The target is a JAB domain-containing protein from Actinomycetes, or possibly one domain of it: MTPLAKVLEVAPDVLATIGEAAGAAHPCETGGLLLGWWDDGQVVVRHAIEVQDPEATHTSWVRVESTAQAALEKALDRLPHPWLGYVGDWHSHPAACGASSQDITSIQHASDQYEQPLVLLVHRADDLVEAVVTESAKHALMHGLLSETLEKESS

The starting design is a 77-residue minibinder: SAEEALRNAKVLAVNLGVGEFVVIIQASNGTIYMRQIPDPVNPYKLSPEELARHKREVRRLALSILREYLERKERRQ

Folding the sequences together gives this model.
Amino acid sequence: MTPLAKVLEVAPDVLATIGEAAGAAHPCETGGLLLGWWDDGQVVVRHAIEVQDPEATHTSWVRVESTAQAALEKALDRLPHPWLGYVGDWHSHPAACGASSQDITSIQHASDQYEQPLVLLVHRADDLVEAVVTESAKHALMHGLLSETLEKESS
Amino acid sequence: SAEEALRNAKVLAVNLGVGEFVVIIQASNGTIYMRQIPDPVNPYKLSPEELARHKREVRRLALSILREYLERKERRQ
Repeated sequence: MTPLAKVLEVAPDVLATIGEAAGAAHPCETGGLLLGWWDDGQVVVRHAIEVQDPEATHTSWVRVESTAQAALEKALDRLPHPWLGYVGDWHSHPAACGASSQDITSIQHASDQYEQPLVLLVHRADDLVEAVVTESAKHALMHGLLSETLEKESS
Repeated sequence: SAEEALRNAKVLAVNLGVGEFVVIIQASNGTIYMRQIPDPVNPYKLSPEELARHKREVRRLALSILREYLERKERRQ
């Protein structure tokens, strides 16, 4: 029996939105929500929205549940795609570091509450984005999406 | 179409592990696909020559799997 393969699909506008917001907030962290849907066992990320944390610092951005919920509802009213829903979180680091163990634990806890896999995208100060996709029983097995020196090996 | 999406696709990364590999592919329109694919080959037990051959096979397999996914997606539209 073949294990279920995970496929993450990220629209190019998502990465552009995250990068622009991260640059504007630097050297403070910023973050927000990812909107999209599950399609045939894959997660599709179509939009990123920024959620303000008025207490964000150089070392923290916290997802305040009531603020995040209000932002989600506003975005869904504005973006009436019938499949669109919450699929995960994103935030930025003012250094060239990816998701911390606390970041992974936090998205896994949210995934358990929603009873479905979620995505975490972390924007690094070197403009790379690391993706984490949760599993119901384990941490996700992920690498950065934009380590885009074109893979150029002989052969 | 799937053919158009993959015509100039770029494999951005191949991360080999024990029991699986992860491939990151950028399609022609800029969409990023990340796939985790089961792989019984243990890369830490391969010679350099065997590793190079396995990487080529993994790239080919990953593109084939992504093509199948995109073709199924087309049929649902």

The site centers on a target strand, where K6, L8 and V10 make backbone hydrogen bonds with Q36, M34 and I32 in the binder's third strand. The binder's first two strands meet the target around L145 and E148, and its second helix forms salt bridges with acidic target residues, including E9, D39 and D40.

All structures and binding effects here are model predictions, and experiments might show something different. Each mutant is made from the baseline, the best binder so far, and compared with it.

The first mutant changes Y to T at position 33 and Q to L at position 36, both in the third strand. Y33 rests against target E9, and Q36 pairs with the backbone of target K6. For binding to the target, the pair is predicted to be harmful. The mutant cannot be placed reliably, so its contacts offer no explanation.

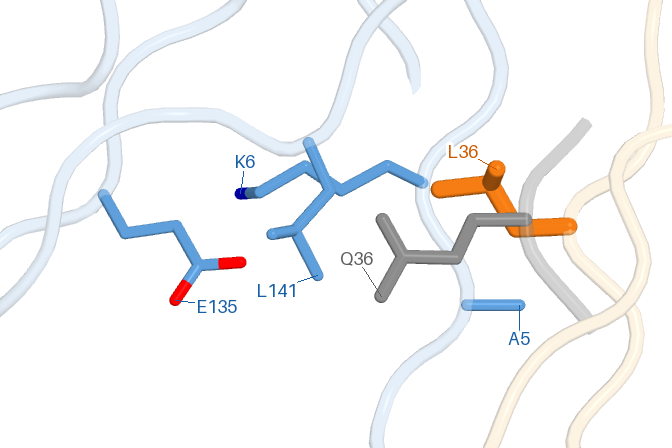
Q to L at position 36, overlaid on the baseline pose, with the old side chain gray, the new one orange and target A5, K6, E135 and L141 blue. Throughout, dashed lines are the polar contacts of just the one model drawn; only those that persist from model to model count as bonds in the text.

P to K at position 38 replaces a third-strand proline that grazes target T2. The computed consequence for complex formation is a loss, and the starting design stays. Again the pose is uncertain. Proline may help by restraining the local backbone, which lysine would leave more flexible.

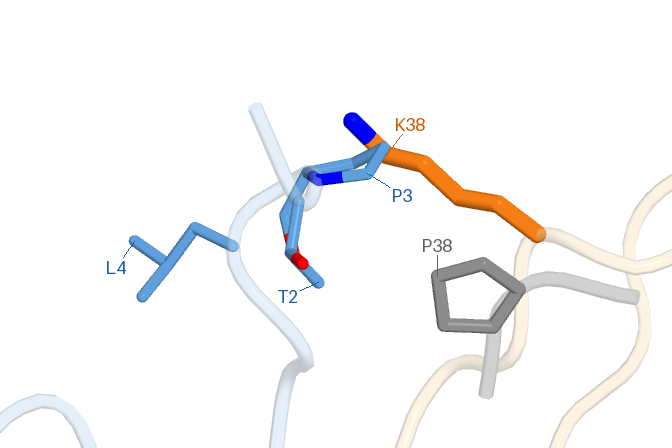
P to K at position 38, overlaid on the baseline pose, beside target T2, P3 and L4.

Next, L to P at position 16 accompanies Y to F at position 69. L16, in the first strand, has no stable target contact, while Y69, in the second helix, hydrogen-bonds to target E9 and leans on Q42. The model expects binding to rise, and both mutations enter the baseline. The pose shifts, P16 makes no lasting contact, and F69 keeps Q42 but lacks the hydroxyl that bonded to E9. These contacts do not explain the gain or show which mutation supplies it.

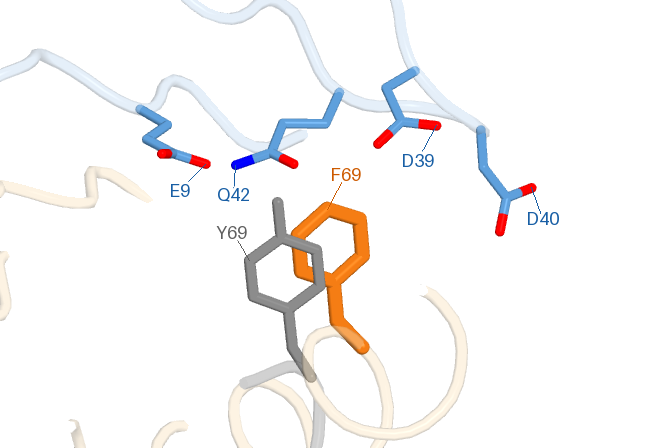
Y to F at position 69, with target E9, D39, D40 and Q42.

R to L at position 35 alters a third-strand residue lying against target V7. For predicted binding, this is strongly beneficial, and it is carried forward. L35 still covers V7, and binder I65 now meets target A5. The likely benefit is the removal of a long, charged side chain from a nonpolar patch next to target K6, itself positive.

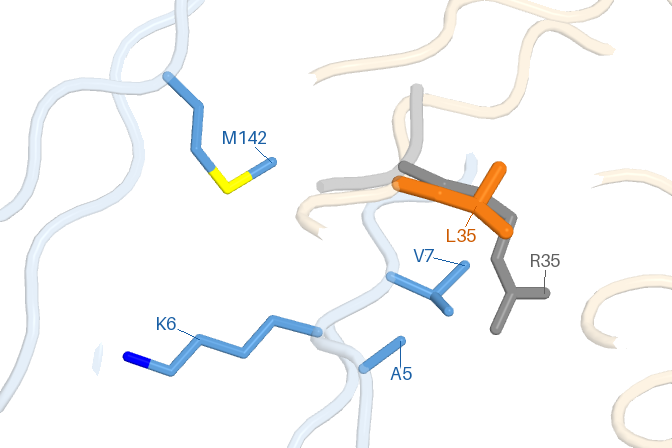
R to L at position 35, with target A5, K6, V7 and M142.

The neighboring mutation is M to V at position 34. In this baseline, methionine pairs with the backbone of target L8 and nestles among L8, A131, M142, H143 and G144. The modelled result is a large loss in binding, so methionine stays. Valine preserves the backbone bond but contacts only L8 and M142, probably because it is too short to fill the pocket.

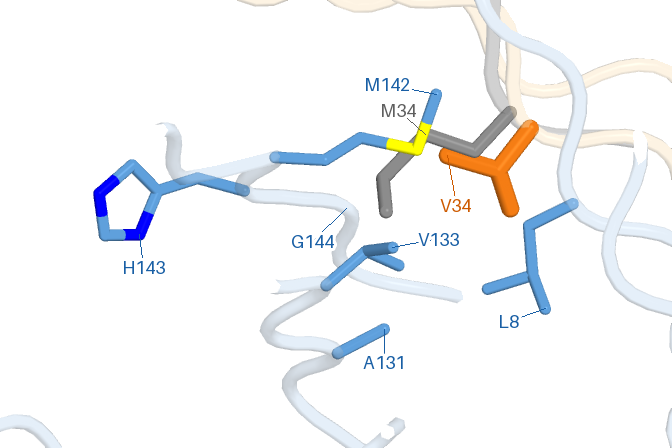
M to V at position 34, with target L8, A131, V133 and M142 to G144.

Another mutant combines I to E at position 24 with M to F at position 34. I24, in the second strand, sits against target L146, and M34 occupies its pocket. The model expects binding to fall sharply, and neither is kept. In a shifted pose, E24 only brushes target V129, while F34 meets L8, V10 and A131 but misses M142 to G144. Binder I32 trades target L146 for L15, and binder Q36 loses M142. A charge on a nonpolar surface and a rigid ring in the pocket could each contribute.

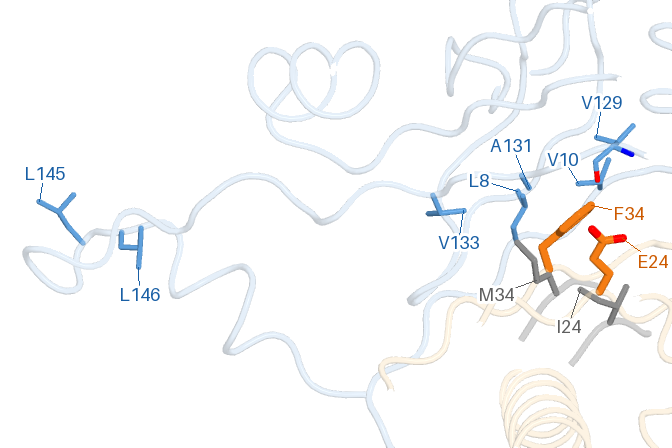
I to E at position 24 and M to F at position 34, with target L8, V10, V129, A131 and L146.

I to V at position 24 and L to A at position 35 shorten side chains that touch target L146 and V7, respectively. For binding, the pair is predicted to be roughly neutral, and the baseline stands. V24 retains L146, A35 only skims the V7 area, and binder L12 gains contact with target S147 and a backbone bond to T149. Leucine's bulk at 35 may be dispensable, although the added contacts could mask a cost.

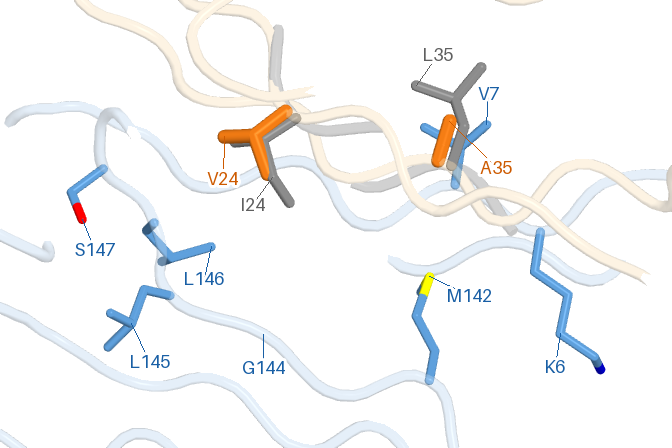
I to V at position 24 and L to A at position 35, with target K6, V7, M142 and L146.

In the third strand, I to N at position 32 comes with Q to I at position 36. I32 pairs with target V10 and touches L146, while Q36 pairs with target K6 and touches K6 and M142. The computed effect on complex formation is negligible, so neither is adopted. Those contacts all survive, and binder N32 and Q26 hydrogen-bond to the backbone of target S147. Binder M34 exchanges target M142 for V133. Gains and losses may cancel.

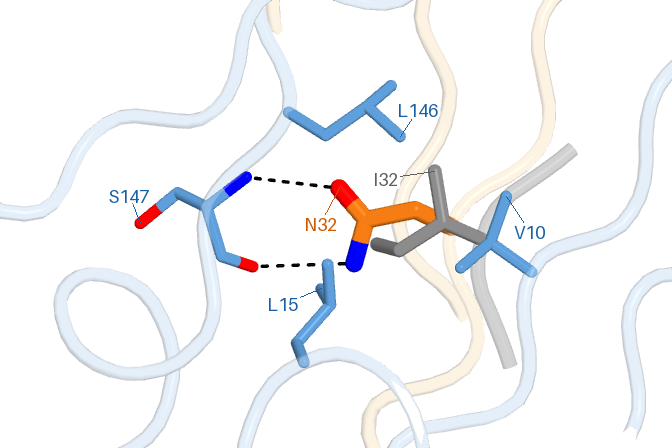
I to N at position 32, with target V10, L15, L146 and S147.

I to K at position 24 and I to W at position 32 replace the isoleucines resting on target L146. The model expects binding to fall, and both isoleucines stay. W32 reaches target L146, S147 and L150, but K24 merely grazes L145. Binder M34 also loses target A131, and binder F69 loses V7. Lysine may suit this nonpolar patch poorly, or tryptophan may disturb the surrounding fit.

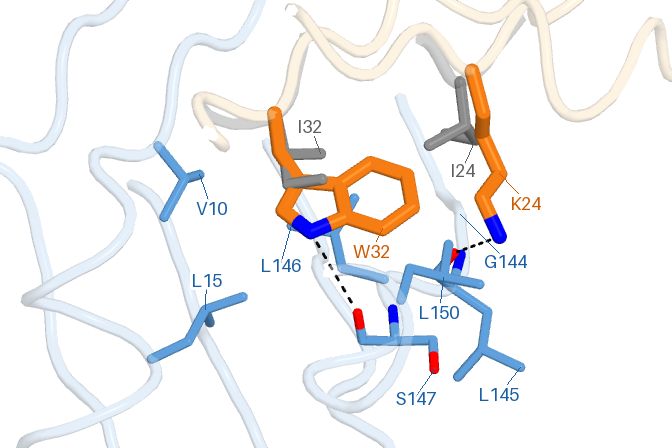
I to K at position 24 and I to W at position 32, with target V10, L145, L146, S147 and L150.

K to L at position 10 is paired with N to Q at position 29. K10, in the first strand, has no consistent target partner, and N29, in a loop, lightly touches target P12. For binding, the combination is predicted to be detrimental, and it is set aside. Contacts at both positions are unchanged, and binder K55 gains a salt bridge to target E151, so the contacts leave the decline unexplained.

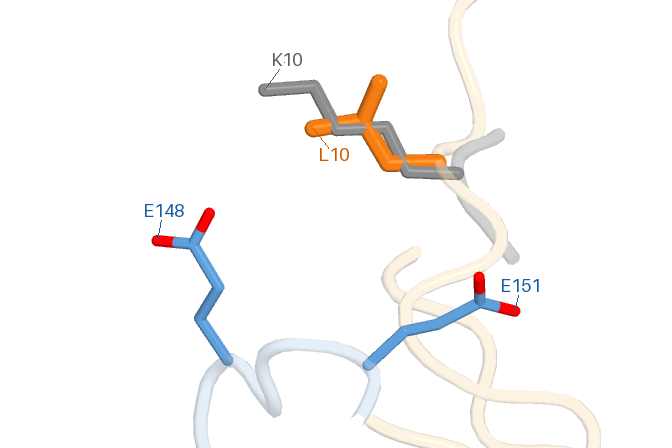
K to L at position 10, with target E148 and E151.

M to I at position 34 returns to the methionine lying between target L8, A131 and M142 to G144. The predicted consequence for complex formation is a loss, leaving the baseline unchanged. Isoleucine keeps the backbone bond and touches L8 and L146, while binder I24 picks up target L145. The rest of the pocket is vacated, suggesting that a chain branched near the backbone lacks methionine's reach.

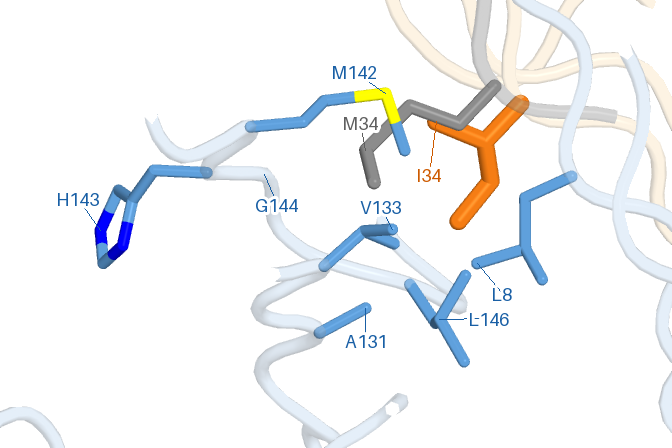
M to I at position 34, with target L8, A131, M142 to G144 and L146.

M to W at position 34 changes the same pocket residue, alongside E to Y at position 68, a second-helix site with no persistent target contact. The model expects weaker binding, and the pair is dropped. W34 contacts target L8, V10, A131, G144 and L146 but loses M142 and H143. Y68 finds no regular partner, though binder R72 forms a salt bridge with target D40. Shape probably matters more than bulk in this pocket, but Y68 cannot be cleared of blame.

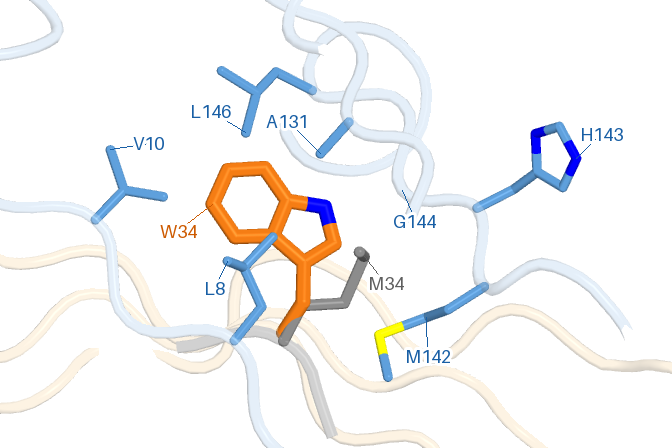
M to W at position 34, with target L8, V10, A131, M142 to G144 and L146.

I to L at position 24 joins R to H at position 76. I24 contacts target L146, and R76, at the end of the second helix, forms a salt bridge with target D39. For modelled binding, this is harmful, and neither is retained. L24 still meets L146, but H76 only brushes target W83, and binder M34 loses target A131. The missing salt bridge is a plausible cause, since histidine is shorter and mostly uncharged, though leucine may also alter the packing.

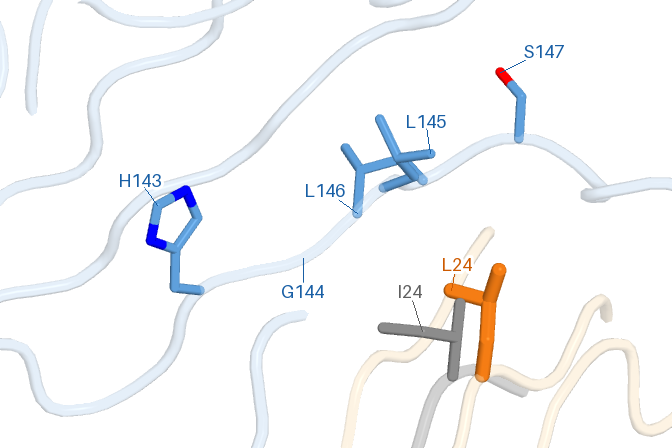
I to L at position 24, with target H143 to S147.

Q to Y at position 36 acts alone on the glutamine that lies against target K6 and M142. The computed outcome is a loss of affinity, so glutamine remains. Tyrosine holds the backbone bond to K6 but gives up packing against it, lying along M142, H143 and G144 instead. Its ring may crowd the surface that binder M34 uses.

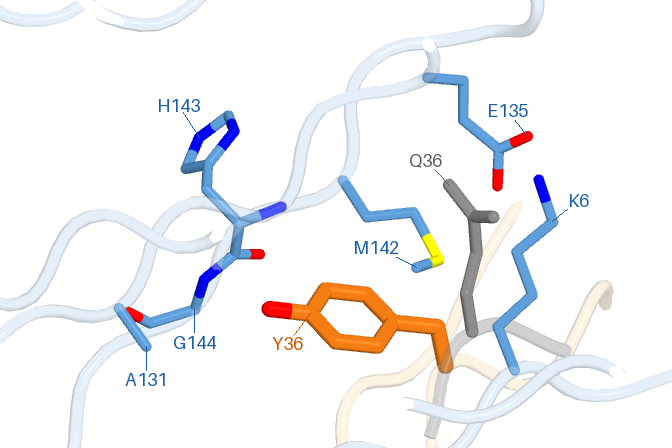
Q to Y at position 36, with target K6, E135 and M142 to G144.

K to T at position 10 is combined with Y to N at position 33. K10 has no stable target contact, while Y33 lies across target E9. The model expects binding to fall steeply, and the baseline is kept. T10 remains unengaged, and N33 makes only glancing contact with target V7, L8, E9 and Q42. Binder F69 gains target G41 and binder R72 bridges to D40. Losing the ring at 33 is the likelier cause, though it is not isolated.

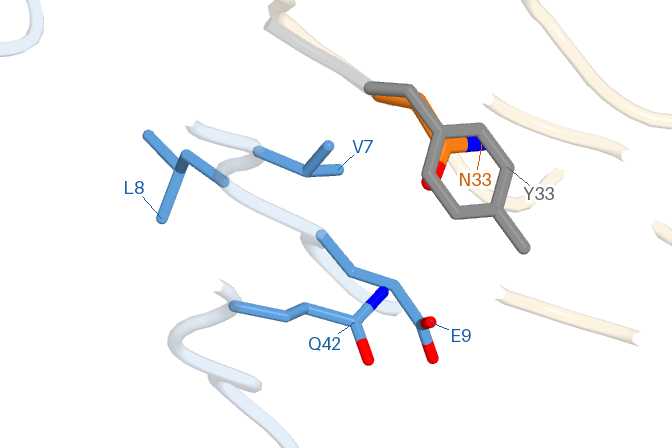
Y to N at position 33, with target V7, L8, E9 and Q42.

Y to F at position 33 comes with S to R at position 64. Y33 again starts against target E9, and S64, in the second helix, has no lasting target partner. For binding, the pair is predicted to be beneficial, and both join the baseline. F33 stays on E9, R64 just reaches target T2, and binder L35 loses its contact with target V7. The ring seems sufficient without its hydroxyl, but the contacts do not reveal which mutation brings the gain.

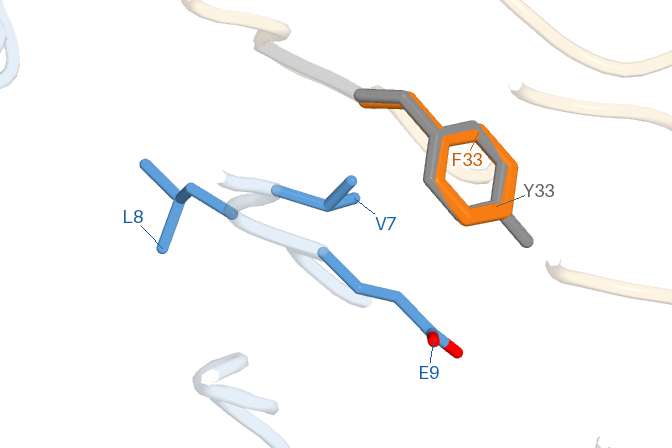
Y to F at position 33, with target V7, L8 and E9.

I to M at position 32 and I to K at position 37 both fall in the third strand. I32 pairs with target V10 and touches L146, while I37 skims target P3 and A5. The predicted consequence for complex formation is a loss, and neither is kept. M32 adds target L15, K37 settles against A5, and binder L35 regains V7. However, binder M34 loses target L146, and binder I65 and E68 both lose target T2. The local gains may come at the expense of the wider fit.

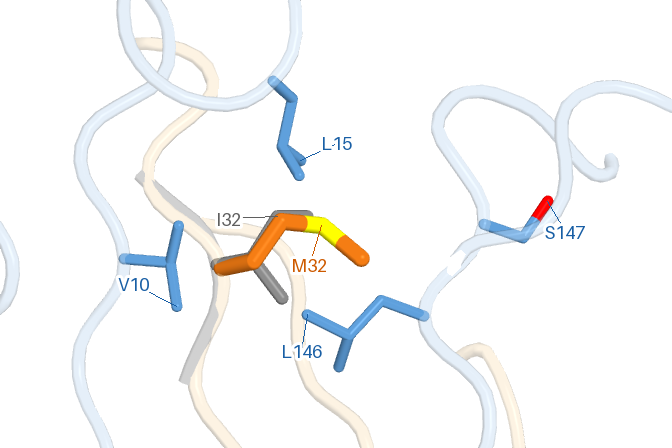
I to M at position 32, with target V10, L15, L146 and S147.

The best design carries P16, F33, L35, R64 and F69, has a confidently modelled interface, and is predicted to bind far better than the start: SAEEALRNAKVLAVNPGVGEFVVIIQASNGTIFMLQIPDPVNPYKLSPEELARHKREVRRLALRILREFLERKERRQ

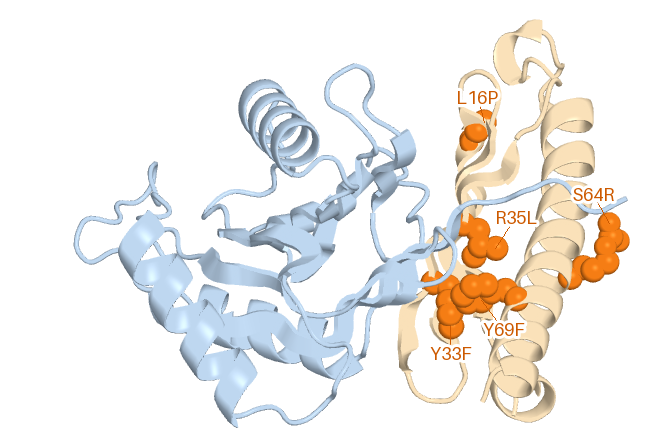
The final complex, with the target pale blue, the binder pale orange and side chains that differ from the start as orange spheres.

The predictions favor a binder whose positions 32, 34 and 36 pair with the backbone of target V10, L8 and K6. At 34 they favor the long, flexible methionine, which reaches L8, A131 and M142 to G144. Valine and isoleucine do worse there, as do the double mutants carrying phenylalanine or tryptophan. Position 33 appears to need an aromatic ring against target E9. Position 35 does best with a nonpolar residue, and replacing its arginine with leucine is the only predicted gain traced to a single mutation.

Around that strand, the model prefers isoleucine or valine at 24 against target L146, and proline at 38 against target L4. Isoleucine at 32 and glutamine at 36 serve well, with asparagine and isoleucine tolerated as a pair. In the best design's second helix, L61 and I65 cover the target's N-terminal residues, F69 rests on target V7 and Q42, and positive side chains at 73 and 76 meet target E9, D39 and D40.

The predictions argue against arginine at 35, tyrosine at 36 and lysine at 38. With less certainty, because the mutations come in pairs, they also disfavor a charge at 24, a longer or bulkier residue at 32, a small polar residue at 33 and loss of the arginine at 76.